A helical tyrosine, with leucine, proline and phenylalanine among its neighbours in the site, marks the surface that this antibody Fv addresses on a predicted plasmid maintenance system antidote protein from Neptuniibacter. All structures and binding outcomes here are computed, and none has been measured.

Target sequence: MKILNGPPSVGEMIEELYLKPSRLDHSDAAEICQIDETLIGKIISGEEKIGYELAFKLAKGFNTTHSFWLNIQEDFDRADKGGSV

Starting design: VH: QVQLVQSGGGVVQPRRSLRLSCAASGFTFSDNPMHWVRQAPGKGLEWVAVILADSGRTYYADSVKGRFTVSRDNSKNTLYLQMNSLRAEDTSVYYCARLEFLGIRGIPLSPTLDTWGQGTLVTVSS VL: QPVLTQPPSASGSPGQRVTISCSGSSSNINYNSANWYQQLPGTAPKLLIYSGSKRLSGVPDRFSGSKSGTSASLAISGLQSEDEAVYYCAALYSSGGIELVFGGGTKLTVL

Structure prediction before any mutation:
Amino acid sequence: MKILNGPPSVGEMIEELYLKPSRLDHSDAAEICQIDETLIGKIISGEEKIGYELAFKLAKGFNTTHSFWLNIQEDFDRADKGGSV
Amino acid sequence: QVQLVQSGGGVVQPRRSLRLSCAASGFTFSDNPMHWVRQAPGKGLEWVAVILADSGRTYYADSVKGRFTVSRDNSKNTLYLQMNSLRAEDTSVYYCARLEFLGIRGIPLSPTLDTWGQGTLVTVSS
Amino acid sequence: QPVLTQPPSASGSPGQRVTISCSGSSSNINYNSANWYQQLPGTAPKLLIYSGSKRLSGVPDRFSGSKSGTSASLAISGLQSEDEAVYYCAALYSSGGIELVFGGGTKLTVL
Repeated sequence: MKILNGPPSVGEMIEELYLKPSRLDHSDAAEICQIDETLIGKIISGEEKIGYELAFKLAKGFNTTHSFWLNIQEDFDRADKGGSV
Repeated sequence: QVQLVQSGGGVVQPRRSLRLSCAASGFTFSDNPMHWVRQAPGKGLEWVAVILADSGRTYYADSVKGRFTVSRDNSKNTLYLQMNSLRAEDTSVYYCARLEFLGIRGIPLSPTLDTWGQGTLVTVSS
Repeated sequence: QPVLTQPPSASGSPGQRVTISCSGSSSNINYNSANWYQQLPGTAPKLLIYSGSKRLSGVPDRFSGSKSGTSASLAISGLQSEDEAVYYCAALYSSGGIELVFGGGTKLTVL
């Protein structure tokens, strides 16, 4: 689930920051990251959380550190669980 | 060629408003996230805001949240920054910049601010 | 807002090599996608290096970038008087939203 007023999800980062500006689709992301296209779709929708293996594949595909993706997932999960302030 | 031409700056009193414009040409404007970056006199670059291409979602630096609104009109190829409740510390040259994804053929892409406008000075003084 | 740390100044004589560092303490910063910008006096910044180490077309090969998990570095070899400028590193920051973080800038003086 995306939090509209909170930090971006991994899926939002992939779709809005990487794919759409570079005019790529989910099939391209799958090829670039060497991740099955169905699984890419689940990561983007938020149905699949990323762990170390997926973080390394995203990092290799999008030329990031793996911790970049893990930290995005952690920040999103913290905010998604979050109590009101 | 790819070009960002800015307008709308000037001198304004504190607590007043100003709208900056950034006219784009030479590319499909609707494809790219657009950024605002500012630079106070004699200081470094400070990221201000971004508007995403597809979703139109916006993100802001803490220093401007609630006061500044970034928007775009894709039919006019124009990016805007609405600056409300201006403060002296908002005095800066404001740059618009295009986020573009650069890469070597077959190599994973990297997001960059590859094209910048010429800058627009905003001076907030009493 | 997070900060990338650069030395405030650097200098070298013509022909020498100068290295400018860029580091931060946060793992939220994507150093692999670090960019370097050159800003000549009175002008907008210009992209030099993207992806930590890739030169933009038209940038002389005496400019080079390198990166590690916690830092990025710009090197300028064969220093020339026209290299006198302020150099900024920038990277994506993954906390609190989608944010681009700039270093404080390094003023390079050619002696």

Antibody residues are prefixed HC (heavy chain) or LC (light chain), and unprefixed residues belong to the target. Numbering is sequential along each chain. Each variant derives from, and is compared with, the working design, meaning the best so far.

The combination of HC Leu99→Ala, HC Pro108→Arg and LC Asn28→Ile is predicted to be deleterious. Originally, the leucine rests on Pro21, the proline meets Ile32 and Gly61, and the asparagine hydrogen-bonds to Asn71. Isoleucine cannot make such a side-chain bond, but without a reliable model of the complex the cause remains open.

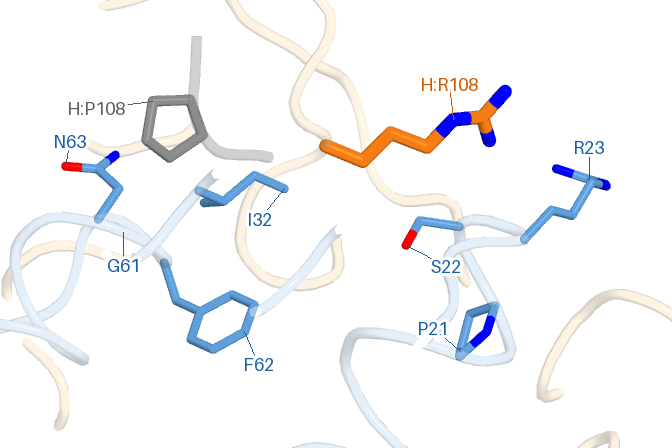
HC Pro108→Arg is overlaid on the earlier pose near Ile32 and Gly61, with the old side chain gray, the new orange and target residues blue. The close-ups each come from a single predicted structure, whose polar contacts are dashed; a bond that most other predictions lack is treated as absent in the text.

Pairing HC Leu99→Phe with LC Gly96→Leu is predicted to be deleterious. Both add bulk, beside Pro21 and Pro7 respectively. Crowding is plausible, although the variant cannot be placed with confidence.

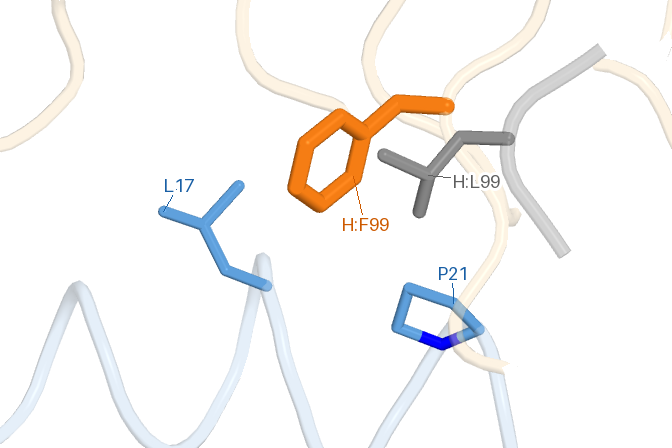
HC Leu99→Phe is shown with Leu17 and Pro21.

Together, HC Asn32→Asp, LC Ser51→Arg and LC Gly96→Asn are predicted to be deleterious. HC Asn32 and LC Gly96 only graze Arg23 and Pro7, whereas LC Ser51 hydrogen-bonds to Asn63. A long arginine may not reproduce that bond, but the new contacts are uncertain.

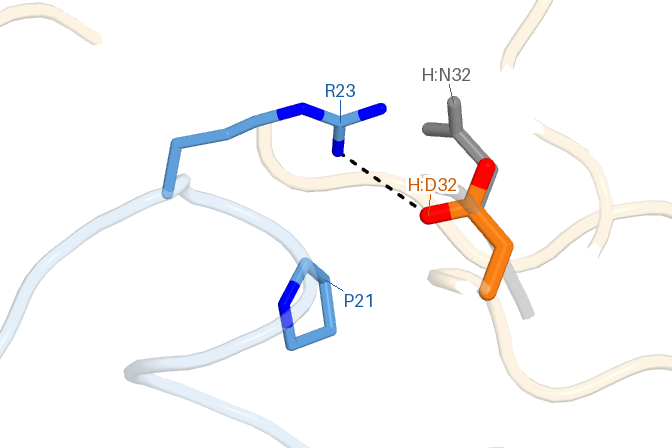
HC Asn32→Asp is shown with Pro21 and Arg23.

A variant carrying HC Leu52→Ser, HC Leu99→Gly and HC Glu100→Gln is predicted to be deleterious. It removes leucines lying against Glu16 and Pro21 and neutralizes the salt-bridge partner of Arg23. No dependable arrangement emerges, and any of these losses could contribute.

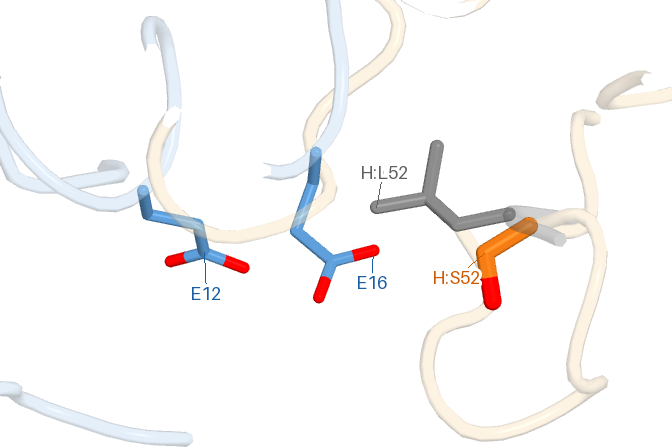
HC Leu52→Ser is overlaid on the earlier pose near Glu12 and Glu16.

Alone, HC Arg105→Leu is predicted to be neutral and is not kept. Neither side chain engages the target steadily, which probably explains the tolerance. Elsewhere, HC Asp31 gains a salt bridge to Lys20, while LC Leu92 loses its packing against Leu17.

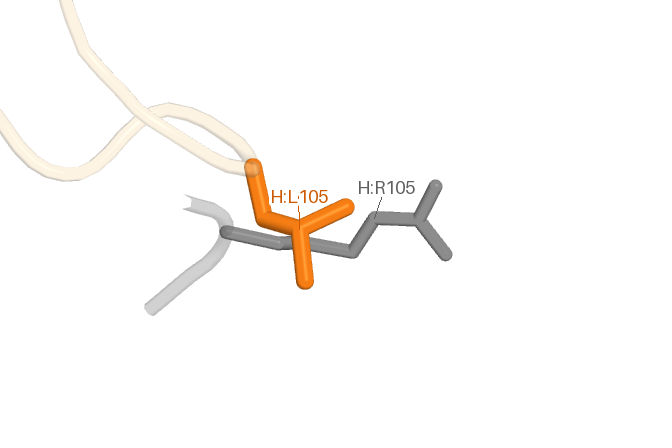
HC Arg105→Leu is shown with no target residue close enough to draw.

Combining HC Phe101→Tyr, LC Gly97→Ser and LC Ile98→Gly is predicted to be deleterious. The original phenylalanine lies against Tyr18 and Ser22, the glycine skims Pro7 and Pro8, and the isoleucine covers Pro8, Met13 and Leu17. Uncovering that hydrophobic patch is a likely cost, though the new geometry is unresolved.

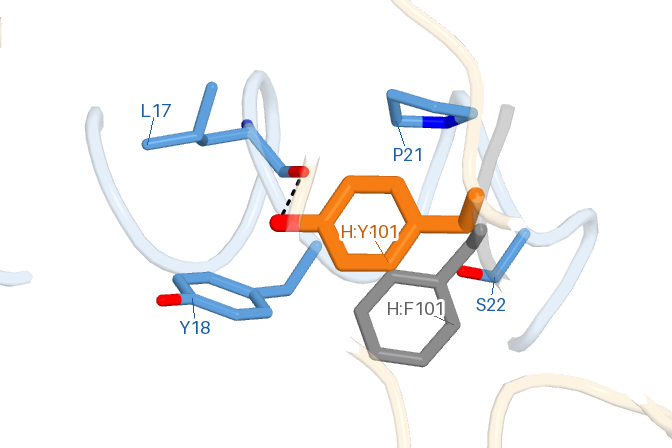
HC Phe101→Tyr is shown with Leu17, Tyr18, Pro21 and Ser22.

The pair LC Ser95→Ala and LC Ile98→Leu is predicted to be neutral and is not retained. Alanine, like serine, merely brushes Asp75. Leucine gives up Pro8 but still covers Met13 and Leu17, suggesting that this patch accepts different aliphatic shapes.

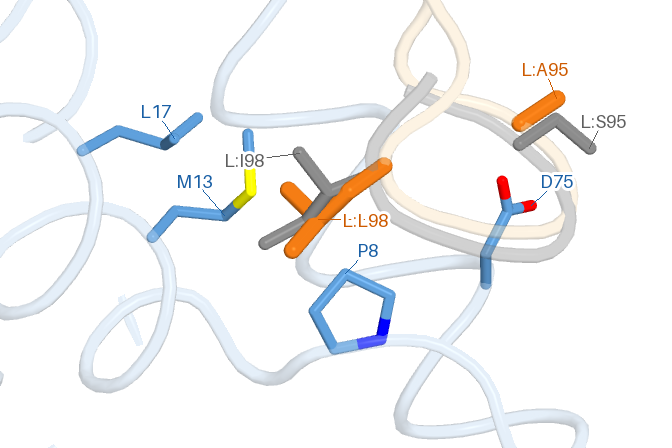
LC Ile98→Leu and LC Ser95→Ala are shown with Pro8, Met13, Leu17 and Asp75.

Introducing HC Leu52→Glu with LC Leu92→Ser is predicted to be strongly deleterious. The first mutation puts an acid where leucine met Glu16, and the second removes a nonpolar partner of Leu17 and Phe68. Repulsion and lost packing are reasonable inferences, although no trustworthy structure results.

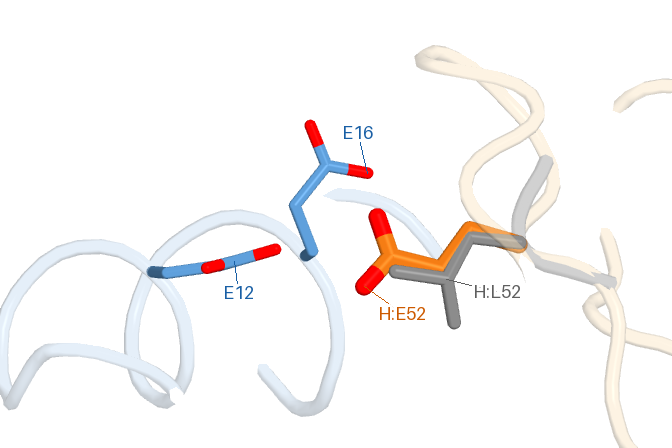
HC Leu52→Glu is overlaid on the earlier pose near Glu12 and Glu16.

By itself, LC Ser94→Asp is predicted to be deleterious. Serine sits against Phe68 and Ile72. The aspartate's placement is uncertain, but burying a charge against these nonpolar residues would probably be costly.

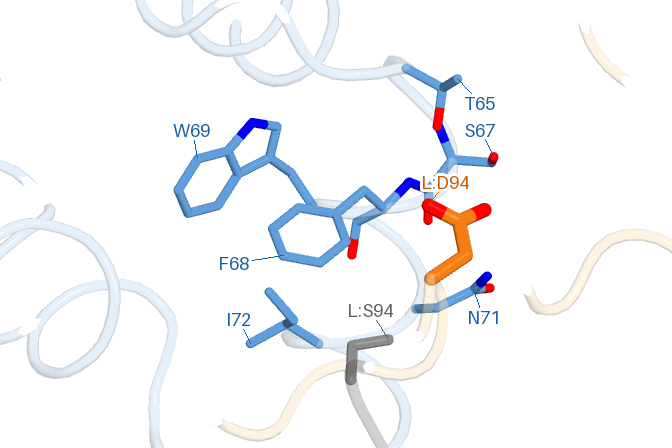
LC Ser94→Asp is overlaid on the earlier pose near Phe68, Asn71 and Ile72.

Jointly, HC Pro33→Val, HC Pro108→Ala and LC Ile98→Val are predicted to be beneficial, and all three enter the working design. HC Val33 touches Pro21 more lightly than proline did, HC Ala108 leaves Ile32 and Gly61 to graze Asn63, and LC Val98 keeps Met13 and Leu17 but not Pro8. Since these contacts diminish, the gain may be indirect: HC Phe101 now reaches Leu17, and the HC Asp54 backbone hydrogen-bonds to Glu16. No single mutation can be credited.

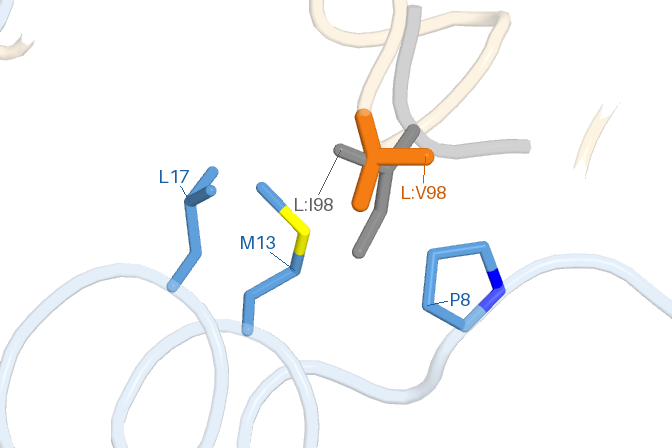
LC Ile98→Val is shown with Pro8, Met13 and Leu17.

Adding HC Gly106→Tyr and HC Leu109→Ala is predicted to be deleterious. Tyrosine finds no steady partner where glycine brushed Ile32, and alanine drops leucine's light contacts with Ser22, Leu24 and Ile32. The hydrogen bond from LC Ser51 to Asn63 and the packing of LC Asn28 against Asn71 also disappear, suggesting effects beyond the mutated loop.

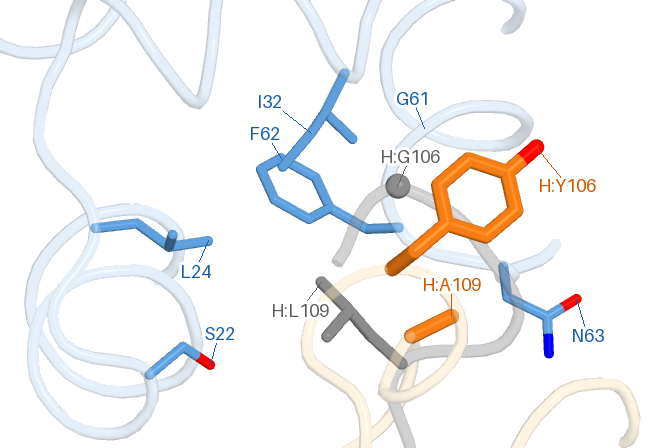
HC Leu109→Ala and HC Gly106→Tyr are shown with Leu24, Ile32, Phe62 and Asn63.

With LC Ser94→Ile and LC Gly97→Met, the effect is predicted to be strongly deleterious. Small residues facing Phe68, Ile72 and Pro8 become bulky, and the model no longer settles on an arrangement. Both replacements tried for LC Ser94 are larger, so space there may be limited, although the methionine could also be responsible.

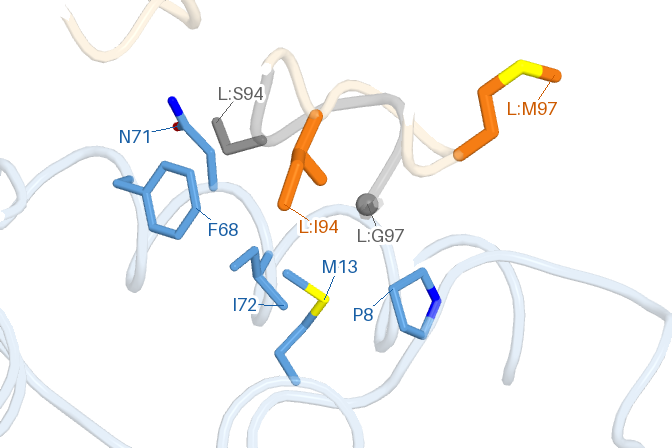
LC Ser94→Ile and LC Gly97→Met are shown with Pro8, Met13, Phe68 and Ile72.

The variant with HC Phe101→Tyr and LC Ser53→Asn is predicted to be deleterious. Tyrosine keeps Leu17, Tyr18 and Pro21, loses Ser22, and hydrogen-bonds to the Leu17 backbone. LC position 53 has no stable contact either way. The contacts do not clearly explain the result, though the new bond may not repay the cost of desolvating a hydroxyl.

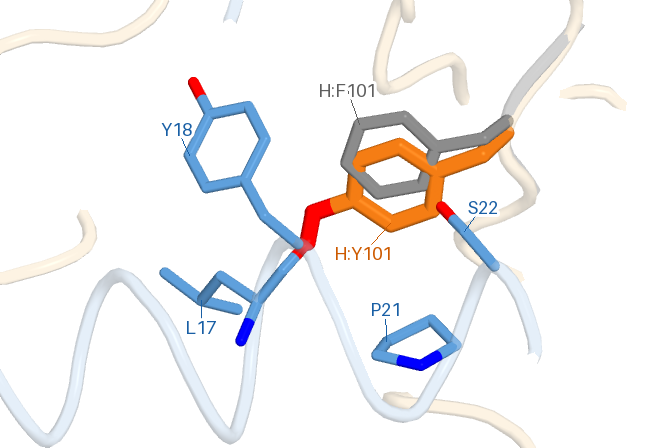
HC Phe101→Tyr is shown among Leu17, Tyr18, Pro21 and Ser22.

The single mutation HC Val33→Gln is predicted to be deleterious. Glutamine grazes Glu16 and Leu17, where valine grazed Glu16 and Pro21. HC Ser55 loses its backbone hydrogen bond to Glu16 and HC Arg57 its packing against Glu12, so the longer polar side chain may displace CDR-H2.

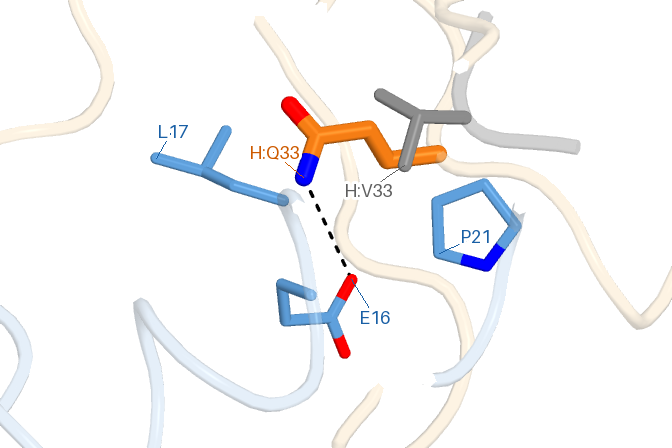
HC Val33→Gln is shown with Glu16, Leu17 and Pro21.

In combination, HC Arg105→Pro and HC Leu109→Pro are predicted to be deleterious. Unlike at the start, HC Arg105 in the working design lies against Leu24 and forms salt bridges with Asp28 and Glu31, while HC Leu109 skims the adjacent surface. The mutations remove that charge and may distort CDR-H3, but the resulting complex is too uncertain to tell.

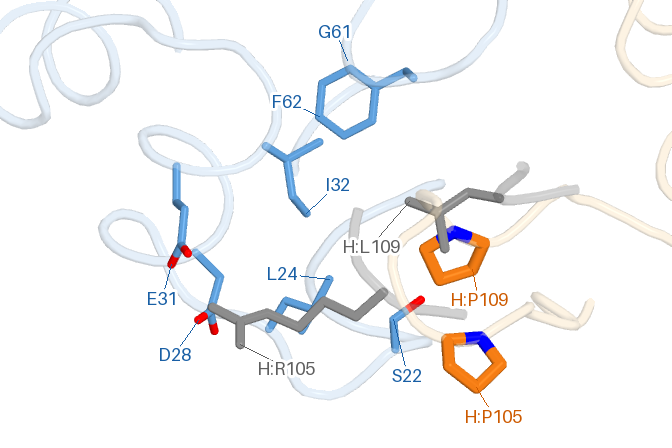
HC Leu109→Pro and HC Arg105→Pro are shown with Leu24, Asp28, Glu31 and Ile32.

On its own, HC Ala108→Asp is predicted to be strongly beneficial and is carried forward. A glancing contact with Asn63 becomes a hydrogen bond from the antibody backbone, and HC Val33 settles against Pro21. Because the bond does not use the carboxylate, aspartate may act by favoring a suitable loop conformation.

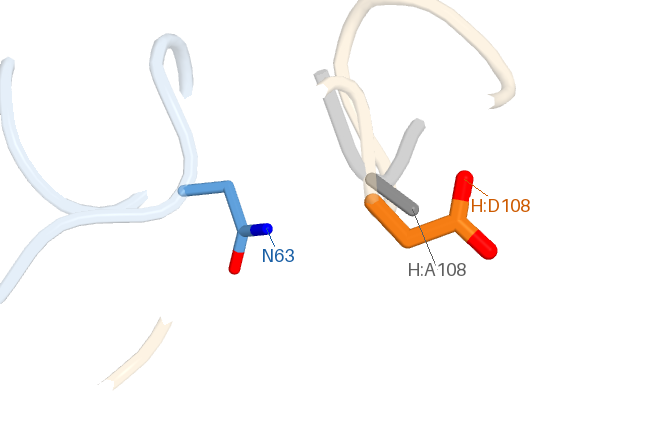
HC Ala108→Asp is shown with Asn63.

Coupling HC Asp54→Ser with LC Glu99→Gln is predicted to be beneficial, and both are kept. Aspartate forms a salt bridge with Lys20 but lies close to the like-charged Glu16. Serine holds Lys20 through a hydrogen bond and packing, and HC Ser55 now also rests against Glu16. Relief of repulsion is plausible, although LC position 99, which has no steady target contact, may contribute indirectly.

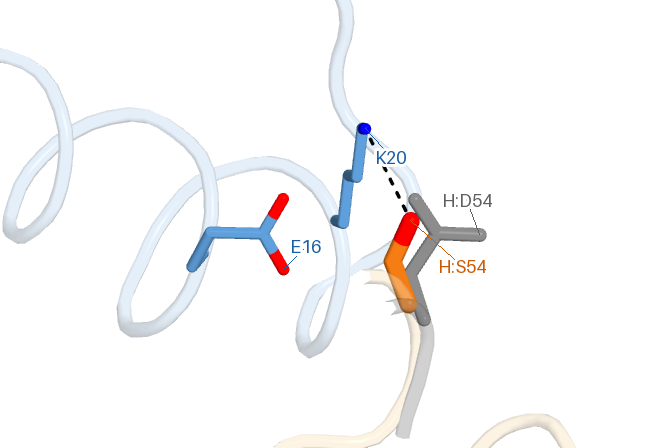
HC Asp54→Ser is shown with Glu16 and Lys20.

This last variant is the best overall: VH: QVQLVQSGGGVVQPRRSLRLSCAASGFTFSDNVMHWVRQAPGKGLEWVAVILASSGRTYYADSVKGRFTVSRDNSKNTLYLQMNSLRAEDTSVYYCARLEFLGIRGIDLSPTLDTWGQGTLVTVSS VL: QPVLTQPPSASGSPGQRVTISCSGSSSNINYNSANWYQQLPGTAPKLLIYSGSKRLSGVPDRFSGSKSGTSASLAISGLQSEDEAVYYCAALYSSGGVQLVFGGGTKLTVL

It carries HC Pro33→Val, HC Asp54→Ser, HC Pro108→Asp, LC Ile98→Val and LC Glu99→Gln. Relative to the start, the set is predicted to be strongly beneficial, with a confidently modelled interface.

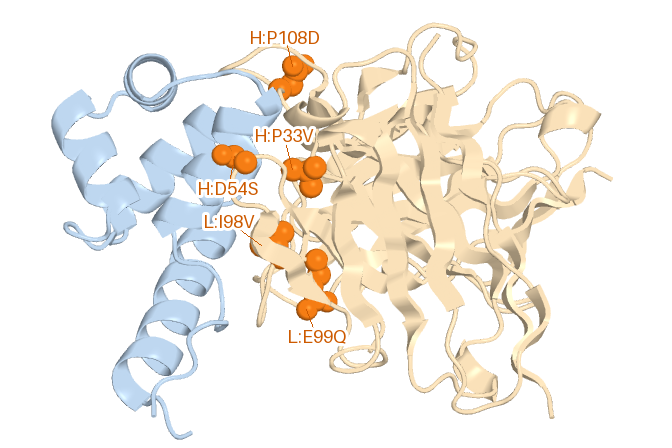
The whole final complex shows the target in pale blue, the antibody in pale orange and the side chains that differ from the start as orange spheres.

Against this target, the predictions favor a nonpolar center of closely fitted side chains. It comprises phenylalanine at HC 101 over Leu17, Tyr18, Pro21 and Ser22, compact valine at HC 33 on Pro21, and leucine at LC 92 against Leu17, Tyr18 and Phe68. An aliphatic residue at LC 98 covers Met13 and Leu17, and a small serine at LC 94 suits Phe68 and Ile72.

Around this center, the favored design supplies polar partners. Asn63 bonds to the HC Asp108 backbone, LC Ser33 and LC Ser51, Tyr18 to LC Asn30, and Asn71 to LC Ser27. HC Arg57 and HC Glu100 complement the charges of Glu12 and Arg23, while neutral HC Ser54 serves Lys20. Although much of the evidence comes from combined mutations, the predictions disfavor acids beside Glu16 or Phe68, larger residues at LC 94, glutamine at HC 33, tyrosine at HC 101, added prolines in CDR-H3, and stripping the hydrophobic side chains that cover Leu17.